# Tuning a helical minibinder against a bacterial growth inhibitor

A tyrosine stands on a strand of the target, a growth inhibitor from the Terrabacteria group, offering both an aromatic face and a hydroxyl group. It shares the binding site with an arginine, several hydrophobic side chains, a helix and a largely polar loop. A minibinder of 72 residues meets this surface with three helices.

Target sequence: MDDHPRRGDVFFAFLDPVLGCEQGGTRPVLVVQNDAGNRRSKTIIVAAITGKPKANLPVHVPVPASAGLREGSVALLEQLRTIDKLRLRGRAGHIGAEQMRLVDAALAVSLGLKGPGDDFMLLTLCRKCHQTFCDSDDYLVWRADFEQEQREPCTICNTRTGYDYKVVRR

Starting binder sequence: NLKIRMESNNLQLPDYVLTFMIEILETSIAETQEEMKRKGATPELKKELKILKEQLALTEEARAENRAKMAQ

Co-folded model of the target and the binder:
């Protein structure tokens, strides 16, 4: 049985003891650690989830009820914790790829990293030119629209077609 | 959202992007020329090489124009 935590899982976790303004007790958390770490490490990186959102901040991401939580739940990507896996109690659900893209953007904001929400160039890249950007240490590249079906001439080479990408300098 | 196309002289990319594009195009031209040596100069390879050289010339012209404006 493959029962290890995966990125995007929602678990209940026992967070006591705590100090000061830290949230204690058994609470929902979102797994944000990569899956290699989830398989190999005794610890896991999670974001707190609350039912009481006060502000609509870029570091807060709504958690859909399909993740096994009540409506109105919000993941707080500024409240990251590394916890021992022994603190995990039960899996409540899992959030899908679309919601995890919002989580990734919120993590980048919270941690001061460059992400798809930054100022960007919009370029059409064929497979070859896209790979060259990906291999570069100087650029970060994301699909602008994962539902784009129509390929267009590549901005770089003009010999092949490809999709639209957001391109940001590191 | 700014979508950038090379079909006109309205391209206003930063110098470092234009330099990177030139490097990509030069590499692609060299690779296409090497493939022509191995497989022969097929009509498809000739067309690709022509388009790449035209694109390189446009990109170099855009970079030169931008550098000239910065020198004013």
């Amino acid at each position: 049985m493959d029962d290890h935590p995966r990125r995007g899982d929602v678990f209940f976790a026992f967070l006591d003891p705590v100090l000061g303004c830290e949230q204690g007790g058994t609470r929902p958390v979102l797994v944000v650690q990569n899956d290699a770490g989830n398989r190999r490490s005794k610890t896991i990186i999670v974001a707190a989830i609350t039912g009481k959102p006060k502000a609509n901040l870029p570091v807060h991401v709504p958690v859909p009820a399909s993740a096994g939580l009540r409506e109105g739940s919000v993941a707080l990507l500024e409240q990251l914790r590394t916890i021992d896996k022994l603190r995990l109690r039960g899996r409540a659900g899992h959030i899908g790829a679309e919601q995890m893209r919002l989580v990734d953007a919120a993590l980048a904001v919270s941690l001061g990293l460059k992400g798809p929400g930054d100022d960007f160039m919009l370029l059409t890249l064929c497979r070859k030119c896209h790979q060259t950007f990906c291999d570069s240490d100087d650029y970060l590249v994301w699909r602008a629209d994962f539902e784009q079906e129509q390929r267009e001439p590549c901005t770089i080479c003009n010999t092949r077609t490809g999709y639209d990408y957001k391109v940001v300098r590191r | 959202n700014l979508k950038i196309r090379m079909e006109s002289n309205n391209l206003q990319l930063p110098d470092y992007v234009l330099t990177f594009m030139i490097e990509i195009l030069e590499t692609s031209i060299a690779e296409t020329q090497e493939e022509m040596k191995r497989k022969g100069a097929t009509p498809e390879l000739k067309k690709e090489l022509k388009i790449l050289k035209e694109q390189l010339a446009l990109t170099e012209e855009a970079r030169a124009e931008n550098r000239a404006k910065m020198a004013q």

All structures and binding outcomes here are computational estimates, and none has been measured. Each round mutates the parent, meaning the best design so far, and is compared with it. Mutations are always in the binder, and residues numbered above 100 belong to the target.

## Helix 3 and the target loop

Round 1 changes Q to L at position 55, in helix 3, and the mutant scores far below the parent. The glutamine hydrogen-bonds to the backbone of target T155 and I156. Leucine is similar in size but cannot form such bonds, so it may be a poor neighbor for this polar stretch of loop. The mutant cannot be placed reliably on the target, so its contacts are unknown and the explanation is tentative. Q55 stays.

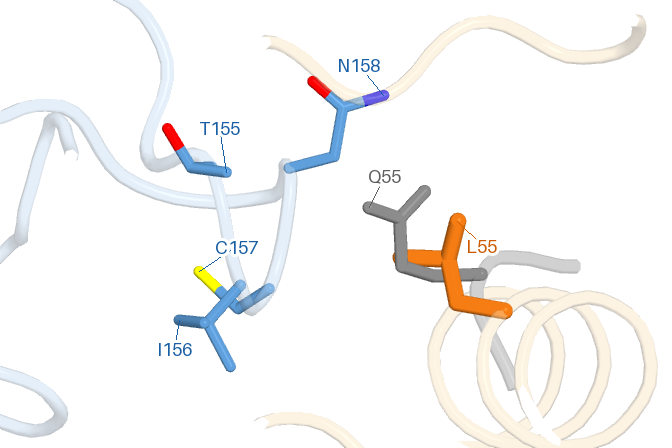
Q to L at position 55 beside target T155, I156, C157 and N158, with the old side chain gray, the new one orange and target residues blue. The close-ups each come from a single predicted structure, whose polar contacts are dashed; only those that persist from model to model count as bonds in the text.

## Helix 1 and the target strand

Round 2 tries K to N at position 3, in helix 1, and predicted binding is reduced. The lysine lies against target L122, whereas the shorter asparagine meets F120. Binder R5 picks up L122 and binder M6 reaches L123, but these additions do not make up the difference.

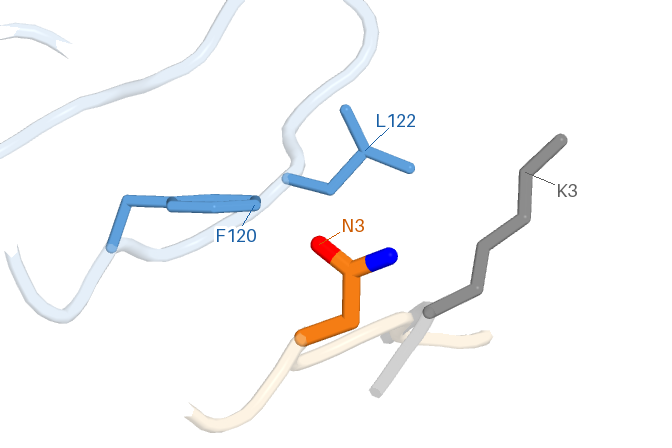
K to N at position 3 with target F120 and L122, the old binder overlaid on the new pose.

With K to Y at position 3, the round 3 design is predicted to bind more weakly than the parent. Tyrosine also trades target L122 for F120. Since a small amide and a large ring fare alike, lysine's flexible chain or its charge may suit this spot better than either. K3 is retained.

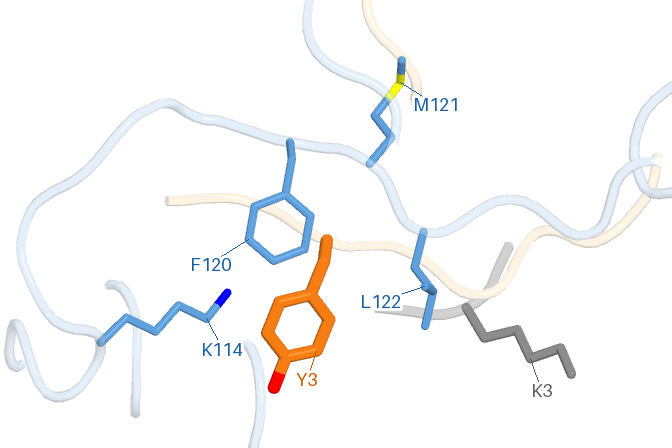
K to Y at position 3 with target K114, F120, M121 and L122, the old binder overlaid on the new pose.

## Helices 2 and 3 at the edges of the site

Round 4 changes Y to D at position 16, near the start of helix 2, and the design is predicted to bind more tightly. The binder's tyrosine rests against target Y139 and R169. Aspartate instead forms a salt bridge with R169, which suggests that this arginine is better served by an opposite charge than by a ring.

The neighbors gain contacts too: binder L13 with target M121, P14 with R169, and V17 with Y139. Removing the bulky ring may let this whole segment settle closer. The D16 design becomes the parent.

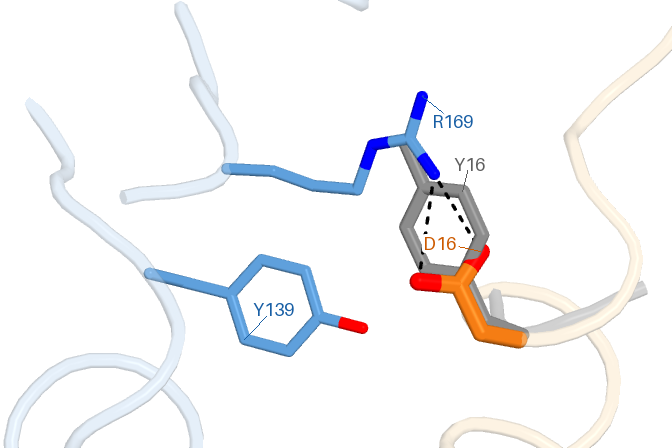
Y to D at position 16, with target Y139 and R169.

Round 5 combines D to Q at position 16 with I to S at position 51, and predicted binding is greatly reduced. Neutral glutamine still touches target R169 but has no salt bridge. Binder L13 lets go of M121, while P14 and V17 lose R169. In helix 3, serine exchanges isoleucine's packing against target N158 and T159 for a hydrogen bond to the C157 backbone. Either mutation could be responsible, and neither is kept.

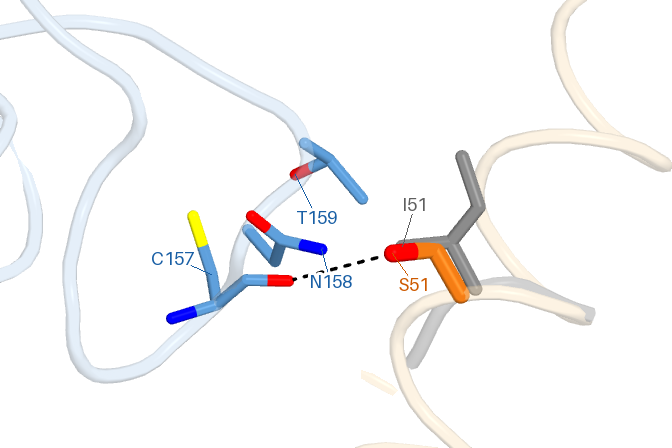
I to S at position 51, with target C157, N158 and T159.

## The central patch and the binder's outer surface

In round 6, N to R at position 9 leaves predicted binding essentially unchanged. Neither side chain makes lasting contact with the target from this part of helix 1. Elsewhere, binder K3 gains packing against target E152 and D16 against R169, with no evident benefit. The parent keeps N9.

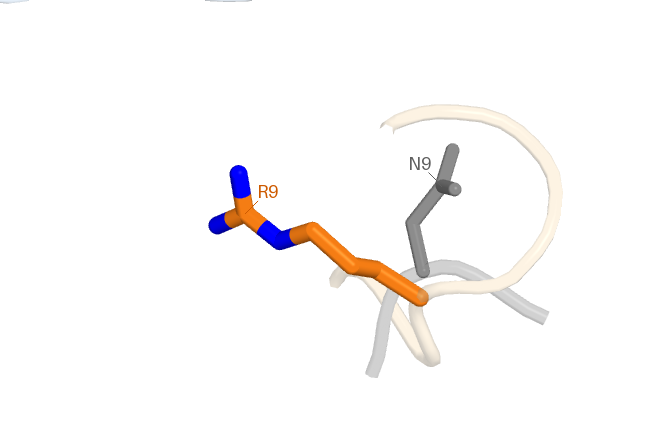
N to R at position 9, with no target residue near enough to draw.

Round 7 pairs F to T at position 20 with E to N at position 48, a combination expected to reduce affinity sharply. From helix 2, the phenylalanine spans target T132, F133 and Y139. The smaller threonine keeps F133 and Y139 and hydrogen-bonds to the latter, but no longer reaches T132.

In helix 3, asparagine preserves the contact with target T159 and gives up glutamate's salt bridge to R160. New contacts from binder N1 to F120 and from K3 to L122 and T124 do not compensate. The cost cannot be divided between the mutations, and both are dropped.

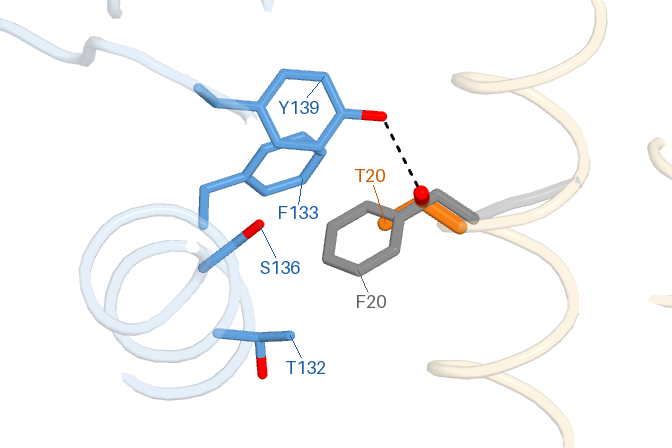
F to T at position 20, with target T132, F133, S136 and Y139.

Round 8 introduces K to E at position 39, and the design scores about level with the parent. This helix 2 position has no persistent contact with the target before or after, which probably explains why even a charge reversal passes unnoticed. K39 remains.

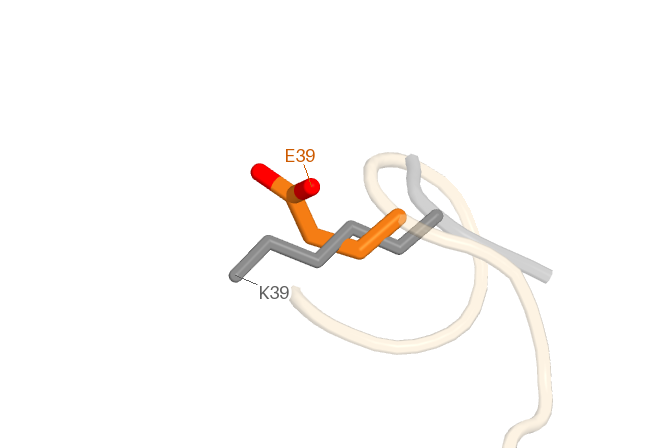
K to E at position 39, with no target residue close enough to show.

Predicted binding is also about unchanged by round 9's mutation, N to S at position 1. The asparagine at the tip of the chain only grazes target N158, and serine finds no stable partner. A salt bridge appears between binder R5 and target D164, a reminder that an extra modelled contact need not improve a design. The mutation is not carried forward.

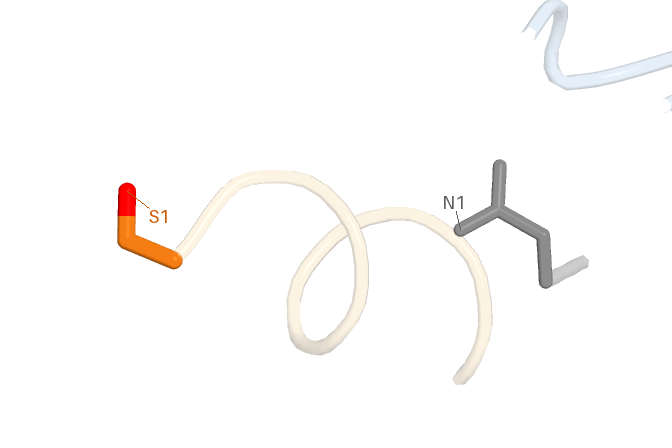
N to S at position 1, the old binder overlaid on the new pose, with no target residue near enough to draw.

Round 10 changes F to I at position 20, and the mutant is predicted to bind much more weakly. Isoleucine holds on to target Y139 but loses T132 and F133, while binder P14 and V17 come away from R169. Hydrophobicity alone appears insufficient here: a short side chain branched near the backbone cannot cover the same area as a flat ring.

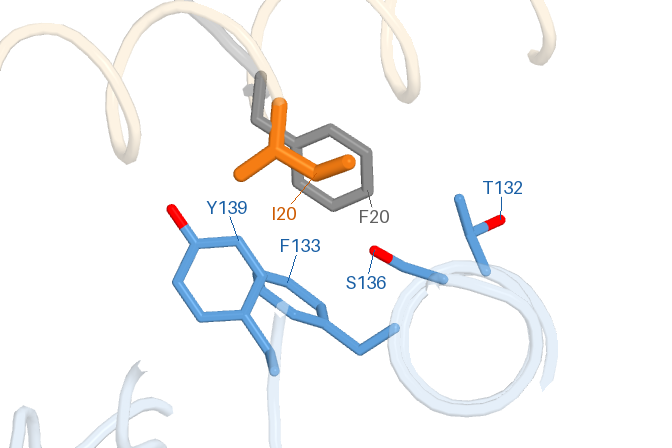
F to I at position 20, with target T132, F133, S136 and Y139.

In round 11, F to L at position 20 scores below the parent. Leucine reaches target F133 and Y139 but misses T132. Binder V17 loses R169, although K3 gains a salt bridge to E152 and D16 a hydrogen bond to Y139.

The penalty is smaller than with isoleucine, perhaps because leucine branches farther out and better imitates phenylalanine. Of the residues tried, only the aromatic one also reaches T132, and F20 stays.

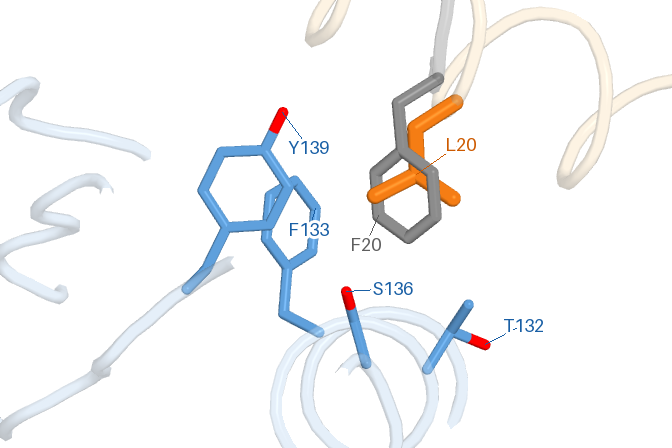
F to L at position 20, with target T132, F133, S136 and Y139.

## Along the target loop

Round 12 makes L to M at position 2 together with Q to T at position 55, and predicted binding is roughly unchanged. Position 2 is marginal either way, brushing target T155 as leucine and L122 as methionine. Threonine 55 keeps the packing against N158 but lacks the hydrogen bonds to the T155 and I156 backbone. Binder L25 loses I156, while N1 gains F120 and K3 gains L122 and T124.

This qualifies round 1, since those backbone bonds can be lost without a large penalty. A small polar residue may suit the loop better than leucine, or the gains near position 2 may offset a loss. The parent is retained.

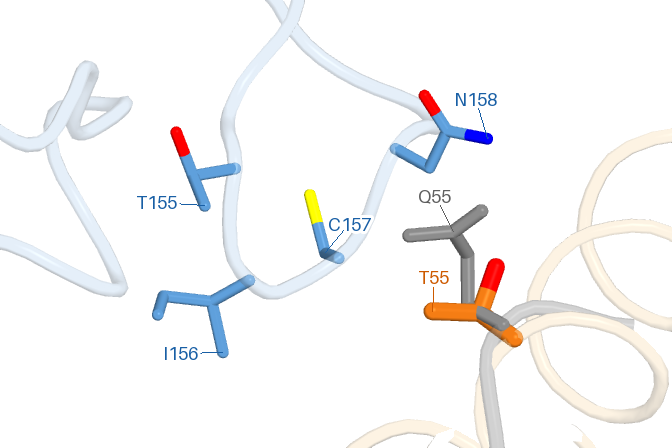
Q to T at position 55, with target T155, I156, C157 and N158.

The round 13 mutation, I to E at position 51, is expected to reduce affinity. Glutamate maintains the contacts with target N158 and T159 and adds a hydrogen bond to N158. However, binder Q55 loses its bond to the I156 backbone, and V17 loses R169. The cost of stripping water from a charged group may outweigh the new bond, so the nonpolar isoleucine seems the better fit. I51 stays.

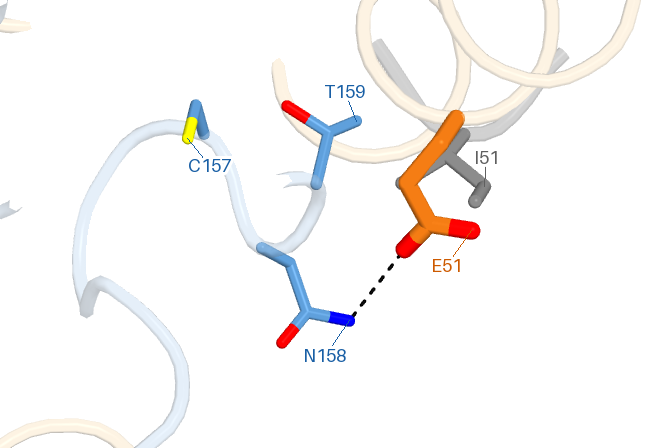
I to E at position 51, with target C157, N158 and T159.

## The target strands and the charged rim

Round 14 tries D to F at position 16, and the result scores far below the parent. The salt bridge gives way to ring packing against target Y139 and R169, and the binder shifts on the target. The contacts that L13, P14 and V17 gained in round 4 all disappear. This near reversal of that round supports the inference that position 16 favors a small acidic residue. D16 is kept.

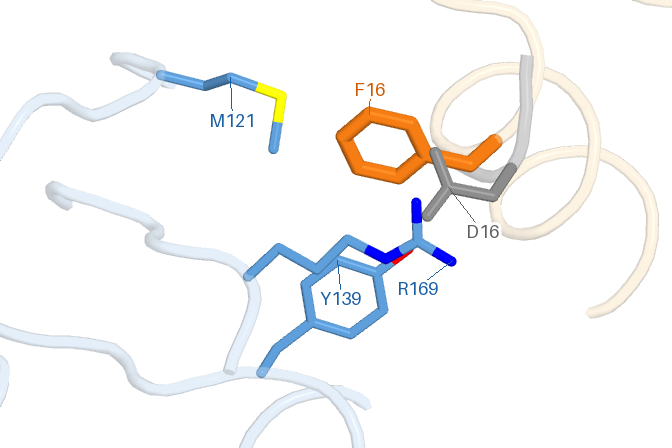
D to F at position 16, with target M121, Y139 and R169.

With V to I at position 17 in round 15, predicted binding stays about the same. The larger side chain in helix 2 still meets target M121 and Y139, though not R169. The binder moves, and D16 gains a backbone hydrogen bond with Y139. The interface seems to accommodate the extra carbon without profiting from it, and the parent stands.

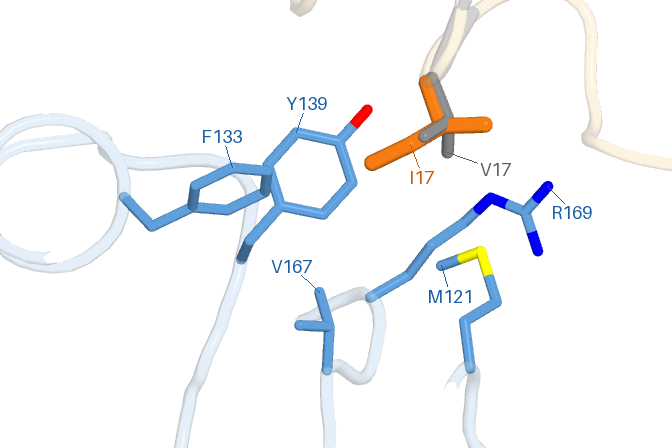
V to I at position 17, with target M121, F133, Y139, V167 and R169.

Round 16 changes R to K at position 5, which scores on a par with the parent. Arginine's hydrogen bond to target T124 is replaced by a lysine salt bridge to E152. Binder K3 also gains packing against L122 and a salt bridge to D164. Helix 1 appears to have alternative polar partners of similar value, and the mutation is not adopted.

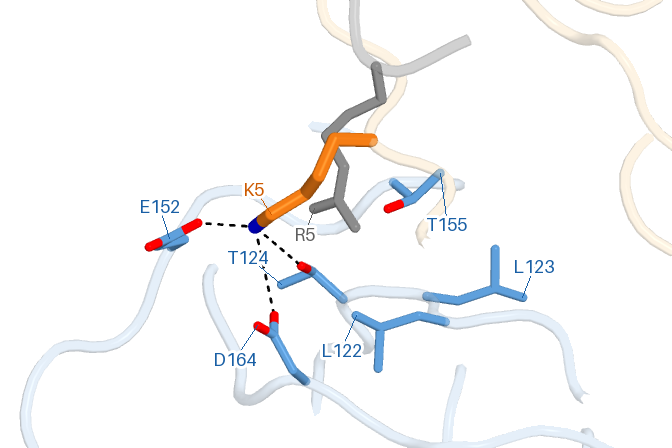
R to K at position 5, with target L122, L123, T124, E152, T155 and D164.

Round 17 joins V to T at position 17 with E to K at position 48, and predicted binding is improved. Threonine has nearly the shape of valine, with a hydroxyl replacing a methyl group. It keeps target M121 and Y139, loses R169 and adds a hydrogen bond to Y139. Binder D16 now packs against R169 as well as pairing with its charge.

Lysine 48 still lies against target T159, but the salt bridge to R160 is replaced by neighboring positive charges, which would ordinarily repel. The new hydrogen bond is chemically appealing, yet neither mutation is tested alone, so the gain belongs to the pair. Both are carried forward.

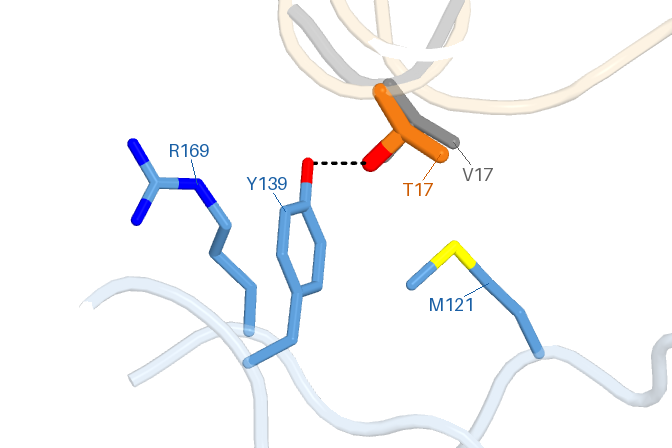
V to T at position 17, with target M121, Y139 and R169.

## The whole interface

The best design comes from round 17 and scores far above the starting binder, with a confidently predicted interface. It carries Y to D at position 16, V to T at position 17 and E to K at position 48.

Final binder sequence: NLKIRMESNNLQLPDDTLTFMIEILETSIAETQEEMKRKGATPELKKKLKILKEQLALTEEARAENRAKMAQ

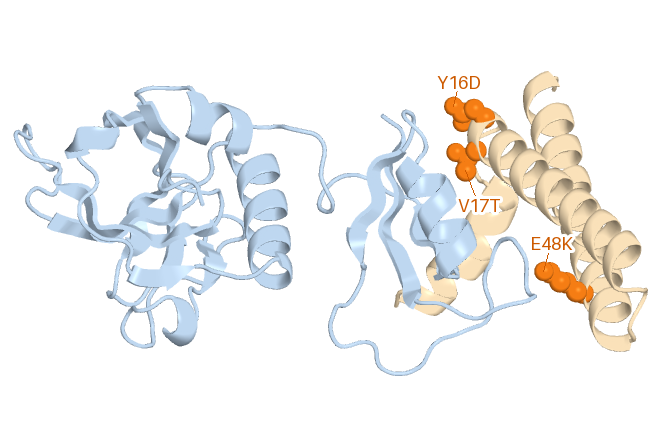
The final complex, with the target pale blue, the binder pale orange and the side chains that differ from the start as orange spheres.

The predictions favor an interface carried by helices 2 and 3. At its center, binder position 20 prefers phenylalanine, whose ring covers target T132, F133, S136 and Y139. Binder M21, I24 and L25 extend the hydrophobic surface over target I156, while L13 and P14 cover M121, L52 meets C157 and T159, and E31 pairs with K128. These supporting residues are never mutated, so their roles rest on the modelled structure alone.

Facing target R169, a small acidic residue is favored at position 16. Position 17 accepts a compact branched side chain, and threonine there scores best in company with lysine at position 48, so a salt bridge to target R160 appears dispensable. Along the target loop, the predictions favor nonpolar isoleucine at position 51 and a polar residue such as glutamine at position 55.

The changes to avoid are an aromatic ring at position 16, a smaller aliphatic residue at 20, glutamate at 51, leucine at 55, and asparagine or tyrosine in place of lysine at 3. The substitutions tried at positions 1, 5, 9 and 39 offer no clear gain in predicted binding.